# Antibody mutations against a Kiloniella spongiae protein

The target is a ribbon-helix-helix domain-containing protein from Kiloniella spongiae.

Target sequence: MSTLVNRNITLKGRRTSLRLEPDMWEALFEICVRENCPIGELCTQIDEAKEDSSLTAAIRVYILIYFRNAATSDQPRGVETFLGEAI

Starting antibody Fv, each chain numbered sequentially: VH: QVQLQQPGAELVKPGASVKVSCKASGYTLKYVYLYWVKQRPGQGLEWIGRIDVLFDIINYNQKFKGKATLTVDKSSSTAYMQLSSLTSEDSAVYYCAIFDLSSMENEFYWGQGTSVTVSS VL: DIVMTQSQKFMSTSVGDRVSVTCKASQNVGNRVAWYQQKPGQSPKALIYSASTRFSGVPDRFTGSGSGTDFTLTISNVQSEDLAEYFCQQYSRYPDTFGAGTKLELK

Here is the predicted structure of the unmutated complex.
């Protein structure tokens, strides 16, 4: 579903291509608004914090953990705190 | 490309109200912050408030609470700022601006401004 | 409110020079600082966000630096079209606030 949407993005001077499901793109955009963080900056932070996973896999895990934490917490977290603790 | 269309000028009387529009042509307002900014002649810039369009959250600069009312019509991609109880202190150029947090182009768009003149 | 202080109201320069416009925040704003350019009769144009990241289409001669309370916009190889007023702005805490501006003038 199965239709992955491709978007090109520049991450700190590196051009790359991301393929995510439409609902994953919408979730990522929502996080950007909640965190007051442009998508290029957010994806750069995820890319810099990931270990051995692909960027796309790291983004999906980040989205999952972000909303799972929001659902079980009264205090949403910032990107830096979340990435530093989740890895 | 996003263009923000504002009326060029509004001439209004003291004590009246004015509603300034900001239309985002060719663009659906969704993952954006929309700002209103005041600039008096020869002076700096003041943020009036911000609309988080996705969540319909409006944050006002305390200085403008009671003076400005910010709204958005998502179906027409048009934001509005109403200024009430106008005085000469309200004579200024008012800008709308948007920042699209989902934009791969990383651009911050400004309208050309609306000159509001409060005069009897 | 966080006060953003641009201590120089005017700076004189020549084409080809390197100039630095400074901005000081009254409290720590992290990297949540933006820079704007405004020419007479025009709307502001956004140059820099997050203290050092250029917006799309902004020439490489504009660089931003600093964190915490001290911020600098540096214009290398000044061009005649760079003669404008420059404003810093913090967006760390509401209300967002601007510096009073620095006008860059031709010597």

All structures and outcomes here are computed predictions, and none comes from an experiment.

## Light Y91F

What does removing this CDR-L3 hydroxyl do?

Result: Predicted affinity is higher, and this mutant becomes the running best. Light Y91 only grazes target N36, and F91 has no stable contact, but heavy L101 gains packing against target P38. The benefit may therefore be indirect.

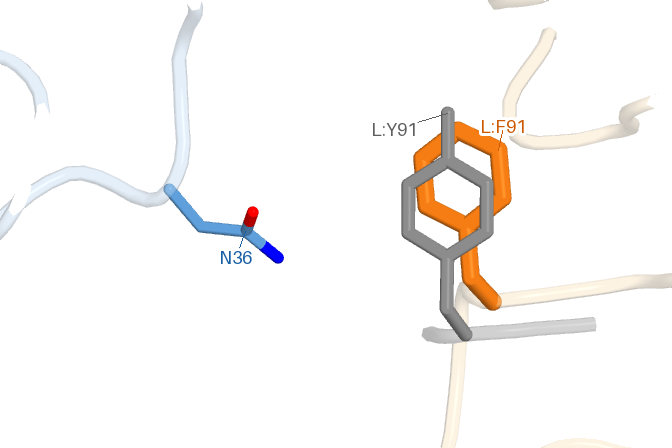
Light Y91F near target N36, with the old side chain gray, the new one orange and target residues blue. Here and below, any dashes link polar atoms that lie close in one sampled model; a bond that most other predictions lack is treated as absent in the text.

## Heavy L54E, heavy L101A, light R93Y

How does the running best respond to these mutations?

Result: The modelled interface deteriorates sharply, leaving no reliable pose. In the running best, heavy L54 lies against target E30 and V33, and heavy L101 against target C32, V33 and N36 to P38. Glutamate may repel target E30, while alanine probably leaves a gap. Light R93 has no stable contact to lose.

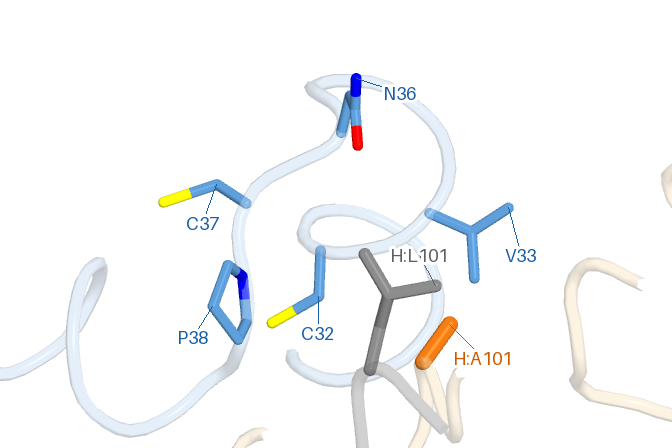
Heavy L101A overlaid on the running best's pose, with target C32, V33 and N36 to P38.

## Heavy Y33K, heavy F55Y

What follows from these CDR-H1 and CDR-H2 mutations?

Result: Predicted affinity is lower. Heavy Y55 adds hydrogen bonds to target E30 and R34. However, heavy K33 keeps only the tyrosine's bond to the target V33 backbone, losing that to N36. Heavy L101 also loses target P38 and its backbone bond with target I39.

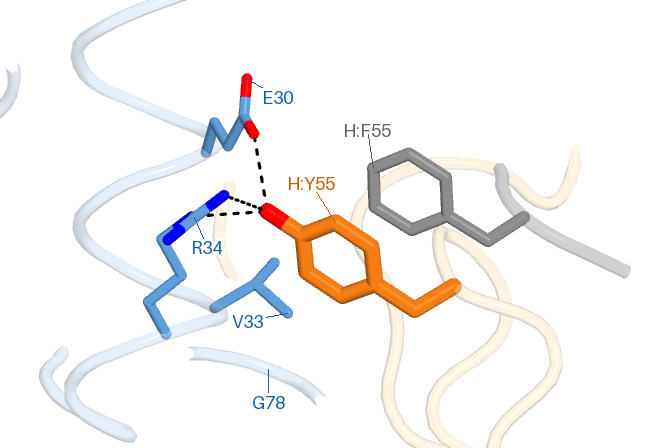
Heavy F55Y with target E30, V33, R34 and G78.

## Heavy Y33F, heavy F55Y, light N28F

How does an all-aromatic set fare?

Result: Predicted affinity is essentially unchanged, so the running best stays. Heavy F33 gives up its hydrogen bonds but packs against target V33 and N36, while heavy Y55 again bonds to target E30 and R34. Light 28 stays out of contact. Comparison with the previous mutant suggests that a ring suits heavy 33 better than lysine.

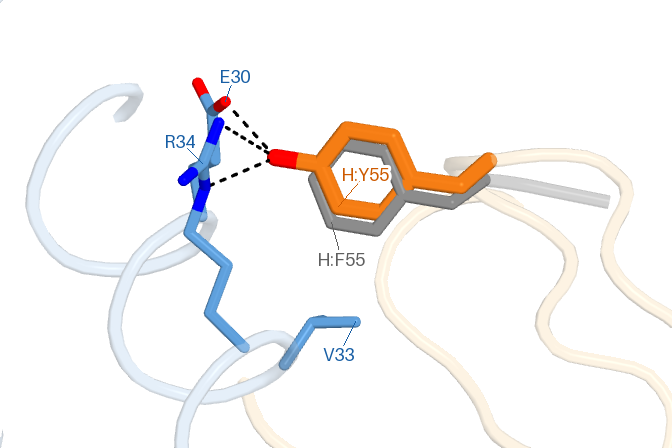
Heavy F55Y with target E30, V33 and R34.

## Heavy Y33F, heavy L101Y

What happens when Y33F accompanies a CDR-H3 tyrosine?

Result: Predicted affinity is far lower. The pose shifts, and heavy Y101 meets target F29 and V33, abandoning C32 and N36 to P38. Heavy L54 loses its packing too. Since Y33F is tolerated in the previous mutant, Y101 is the likelier cause.

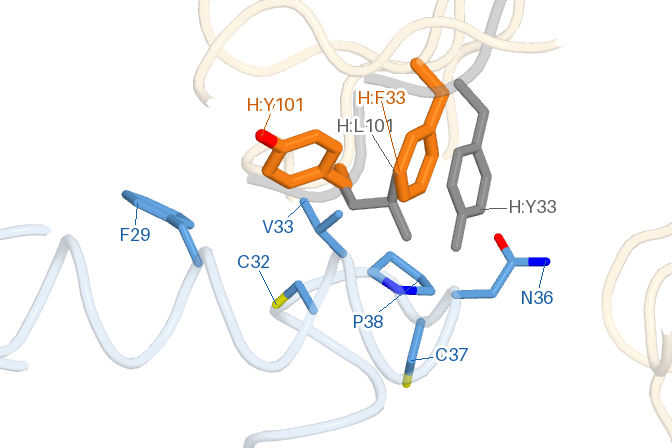
Heavy L101Y and Y33F with target F29, C32, V33 and N36 to P38.

## Heavy D52T, heavy L101Y, heavy E107P

How does that tyrosine fare in different company?

Result: The modelled interface deteriorates severely, and no dependable pose emerges. Heavy D52 only brushes target V33 in the running best, and heavy E107 has no stable contact. Y101 is again suspect, though proline could also distort CDR-H3.

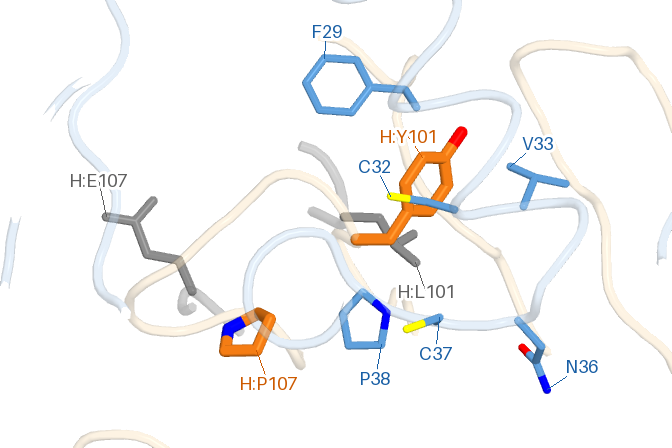
Heavy L101Y and E107P with target F29, C32, V33 and N36 to P38.

## Heavy R50P, heavy L54F, light N28L

What effect do these CDR-H2 and CDR-L1 mutations have?

Result: Predicted affinity is lower. Heavy F54 covers target E30 and V33 as leucine does, and light 28 remains uninvolved. Heavy 50 loses a faint touch on target N36, which heavy L101 also stops packing against. Proline may disturb the loop's base.

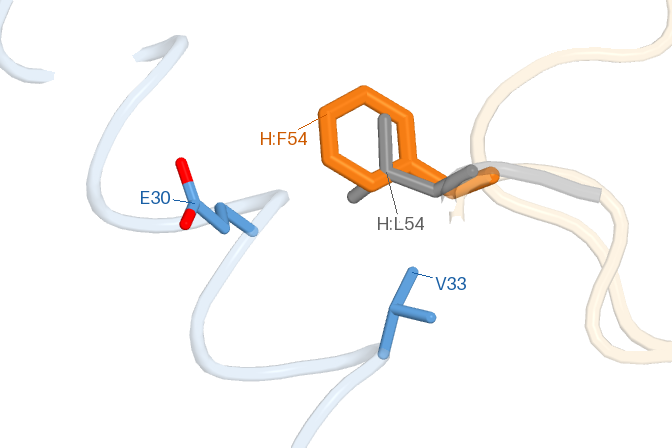
Heavy L54F with target E30 and V33.

## Heavy F99W, heavy L101P, light Y49G

What comes of mutating CDR-H3 and the light framework together?

Result: The modelled interface deteriorates. Heavy W99 extends from target P38 to N36 and C37, but heavy P101 withdraws from all three, and light G49 loses the tyrosine's contact with P38. The larger ring apparently cannot make up for these losses.

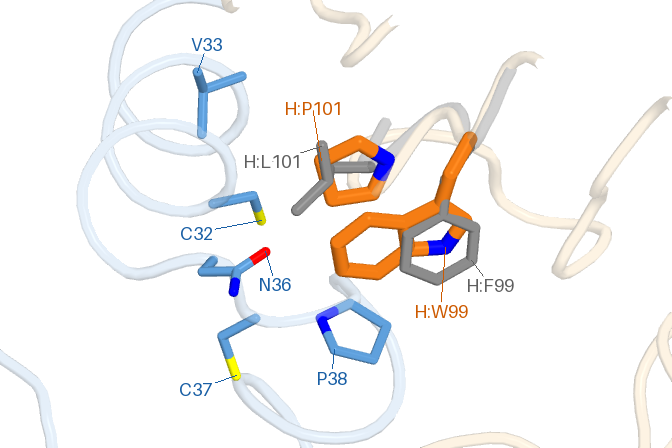
Heavy L101P and F99W with target C32, V33 and N36 to P38.

## Heavy Y31F, heavy S102G, light R93K

How do these modest changes affect the model?

Result: Predicted affinity is lower. Heavy F31 keeps target F29, E30 and V33 and adds E26, while light 93 stays out of contact. Heavy G102 largely loses serine's packing on target F29, and heavy L101 leaves target N36 to P38. Glycine may loosen CDR-H3.

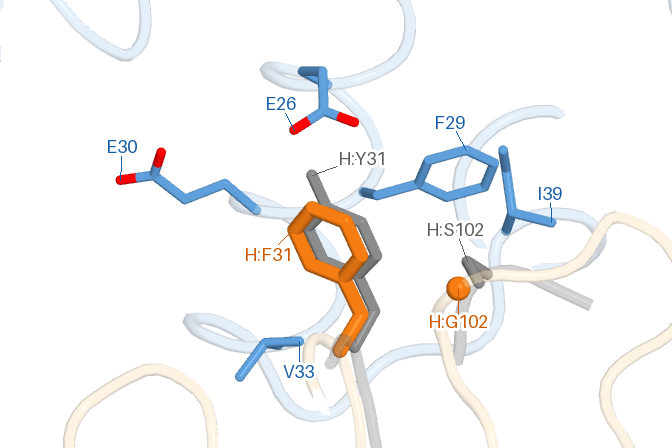
Heavy Y31F and S102G with target E26, F29, E30, V33 and I39.

## Heavy Y31N, heavy F55R

What happens when two rings become polar side chains?

Result: Predicted affinity is much lower, with no trustworthy pose. In the running best, these rings cover target F29, E30, V33 and R34. Asparagine probably covers too little of this helix, and arginine may repel target R34.

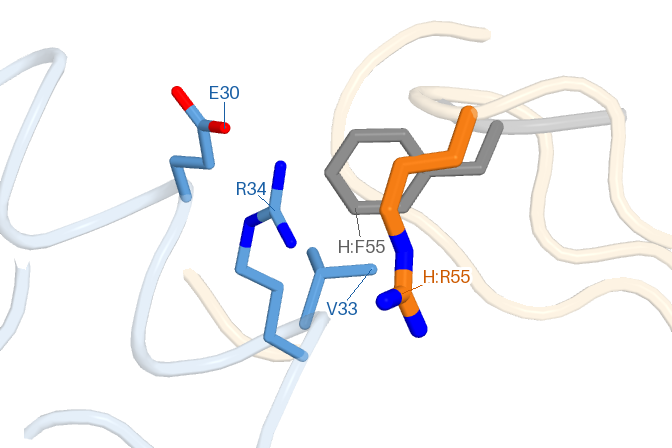
Heavy F55R with target E30, V33 and R34.

## Heavy L101F, light D96Y

What does an added ring in each CDR3 do?

Result: The modelled interface improves, and both mutations enter the running best. Heavy F101 retains target C32, V33, N36 and C37, though it loses P38 and the I39 backbone bond. Light Y96 brushes target N36, where aspartate makes no contact, and heavy Y31 reaches target E26. Phenylalanine may fill this partly nonpolar patch better, but neither mutation is tested alone.

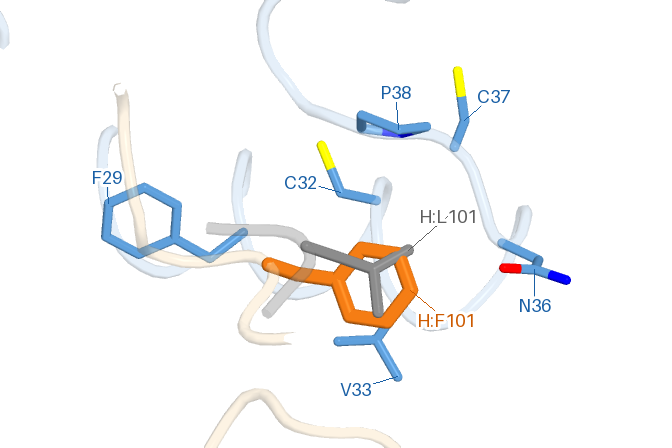
Heavy L101F with target F29, C32, V33 and N36 to P38.

## Heavy F55H, light T53S, light Y94L

How do three smaller side chains fare?

Result: Predicted affinity is higher, and all three are carried forward. Heavy H55 keeps target V33 and R34 but leaves E30. Light S53 makes no stable contact, and light L94 just grazes target A86. Light Y96 now hydrogen-bonds to target N36, which may explain the gain.

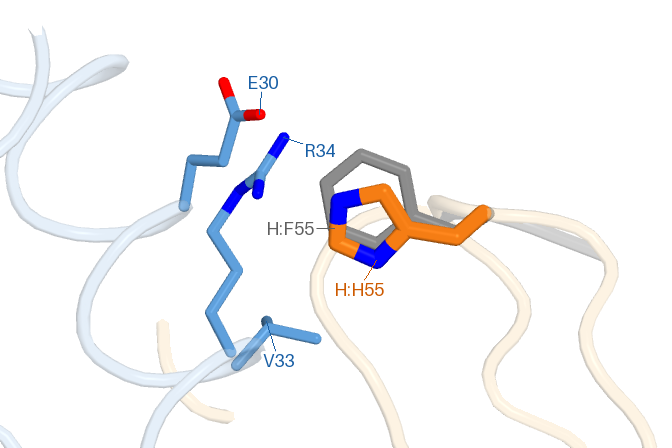
Heavy F55H with target E30, V33 and R34.

## Heavy Y33S, heavy F101Q

What follows when serine and glutamine replace these aromatics?

Result: The modelled interface deteriorates greatly. Heavy S33 bonds to target N36 and heavy Q101 to the target C32 backbone, but S33 loses tyrosine's packing and Q101 leaves target N36 and C37. Light R32 and S50 also release target E41. New hydrogen bonds seem a poor trade for ring packing here.

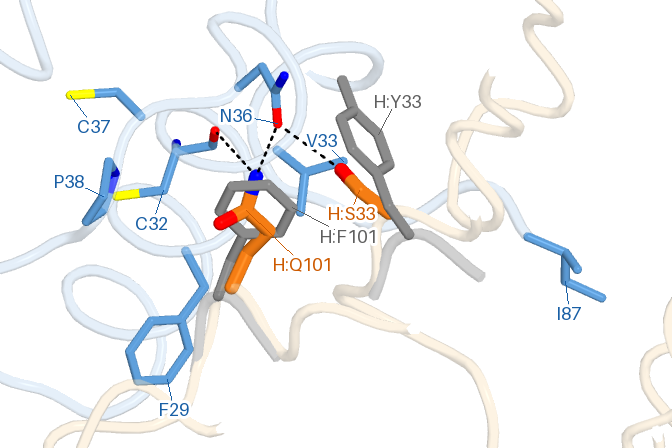
Heavy F101Q and Y33S with target F29, C32, V33, N36 to P38 and I87.

## Heavy Y31P, heavy R50L, heavy S102D

What does one mutation in each heavy CDR do?

Result: Predicted affinity is far lower, and the pose is unresolved. Proline removes the heavy Y31 ring that spans target E26 to V33, and aspartate may put an unwelcome charge against target F29. Heavy R50, which only skims target N36, could matter structurally.

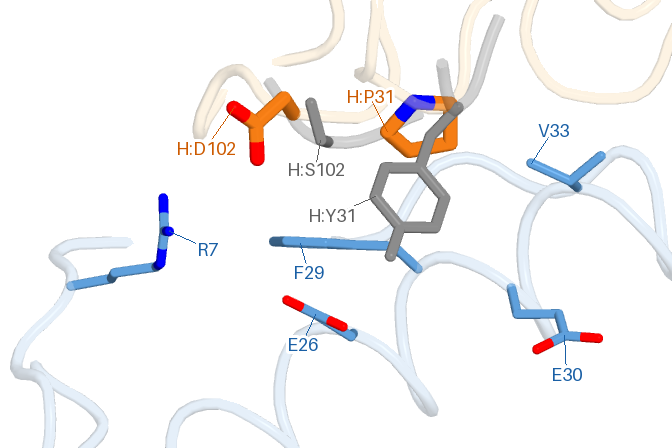
Heavy Y31P and S102D overlaid on the running best's pose, with target R7, E26, F29, E30 and V33.

## Heavy Y31V, light F91Y

How does valine fare alongside the original light-chain tyrosine?

Result: The modelled interface deteriorates markedly. Heavy V31 scarcely reaches target F29 and V33 and loses E26 and E30, suggesting it is too short. Light Y91 reverses a favorable mutation, and light R32 loses its salt bridge to target E41.

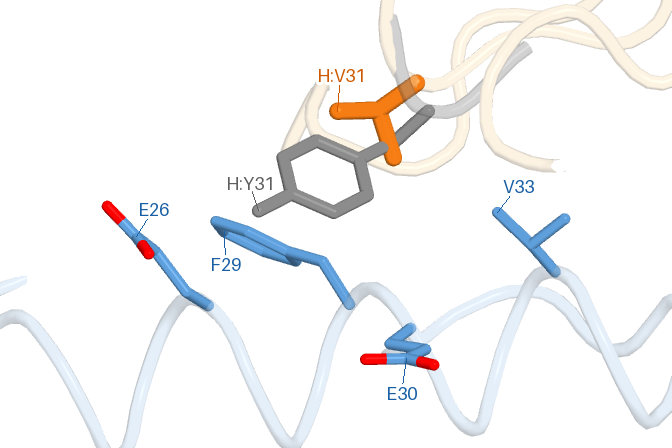
Heavy Y31V with target E26, F29, E30 and V33.

## Heavy R50K, heavy F101Y, light F91L

What is the effect of these conservative swaps?

Result: Predicted affinity is much lower. Heavy Y101 keeps phenylalanine's contacts and adds target P38, heavy K50 still skims target N36, and light L91 loses faint touches on target N36 and I87. The contacts do not explain so large a drop, though every mutant with heavy Y101 fares poorly.

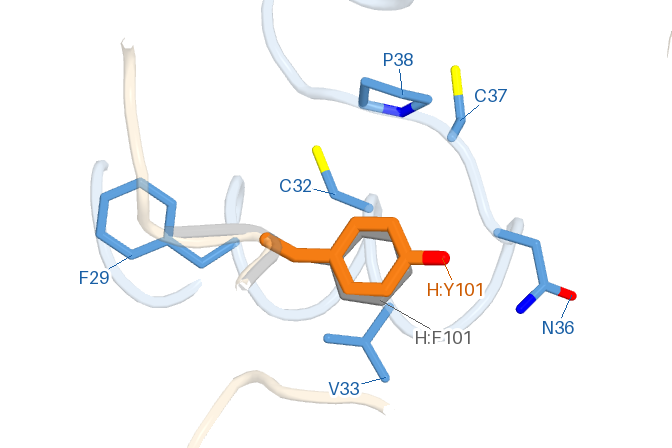
Heavy F101Y with target F29, C32, V33 and N36 to P38.

## The overall best

The best design carries heavy F55H and L101F with light T53S, Y91F, Y94L and D96Y. Its predicted affinity is far higher than the starting design's.

Final sequence: VH: QVQLQQPGAELVKPGASVKVSCKASGYTLKYVYLYWVKQRPGQGLEWIGRIDVLHDIINYNQKFKGKATLTVDKSSSTAYMQLSSLTSEDSAVYYCAIFDFSSMENEFYWGQGTSVTVSS VL: DIVMTQSQKFMSTSVGDRVSVTCKASQNVGNRVAWYQQKPGQSPKALIYSASSRFSGVPDRFTGSGSGTDFTLTISNVQSEDLAEYFCQQFSRLPYTFGAGTKLELK

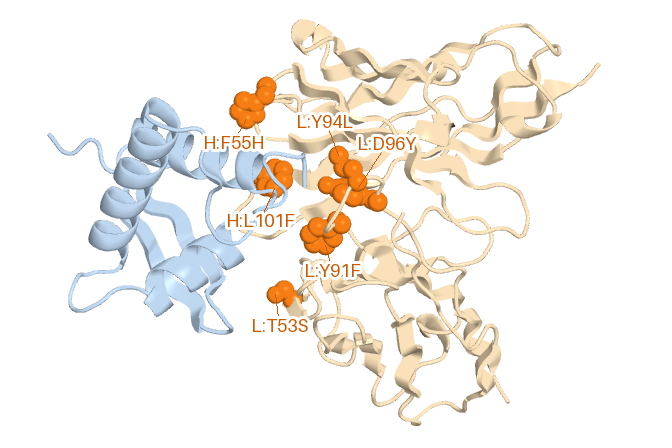
The final complex, with the target pale blue, the binder pale orange and mutated side chains as orange spheres.

## What this target wants

The predictions favor broad packing over the target helix from E26 to R34 and the loop from N36 to P38. That means rings at heavy 31 and 33, leucine at heavy 54, a ring such as histidine at heavy 55, and phenylalanine at heavy 101. Heavy F99 and light Y49 cover target P38, heavy S102 meets target F29, and heavy M104 lies against target R7, I9, W25 and I39. Light 91 does better as phenylalanine than as tyrosine.

Polar contacts complete the modelled interface: light Y96 and R32 bond to target N36, light N31, R32 and S50 engage target E41, and heavy E105 pairs with target R15.

The predictions disfavor small side chains at heavy 31 and 33, tyrosine or glutamine at heavy 101, new charges against the helix, and prolines in the heavy CDRs. These warnings come from combined mutations, so each position's share remains an inference.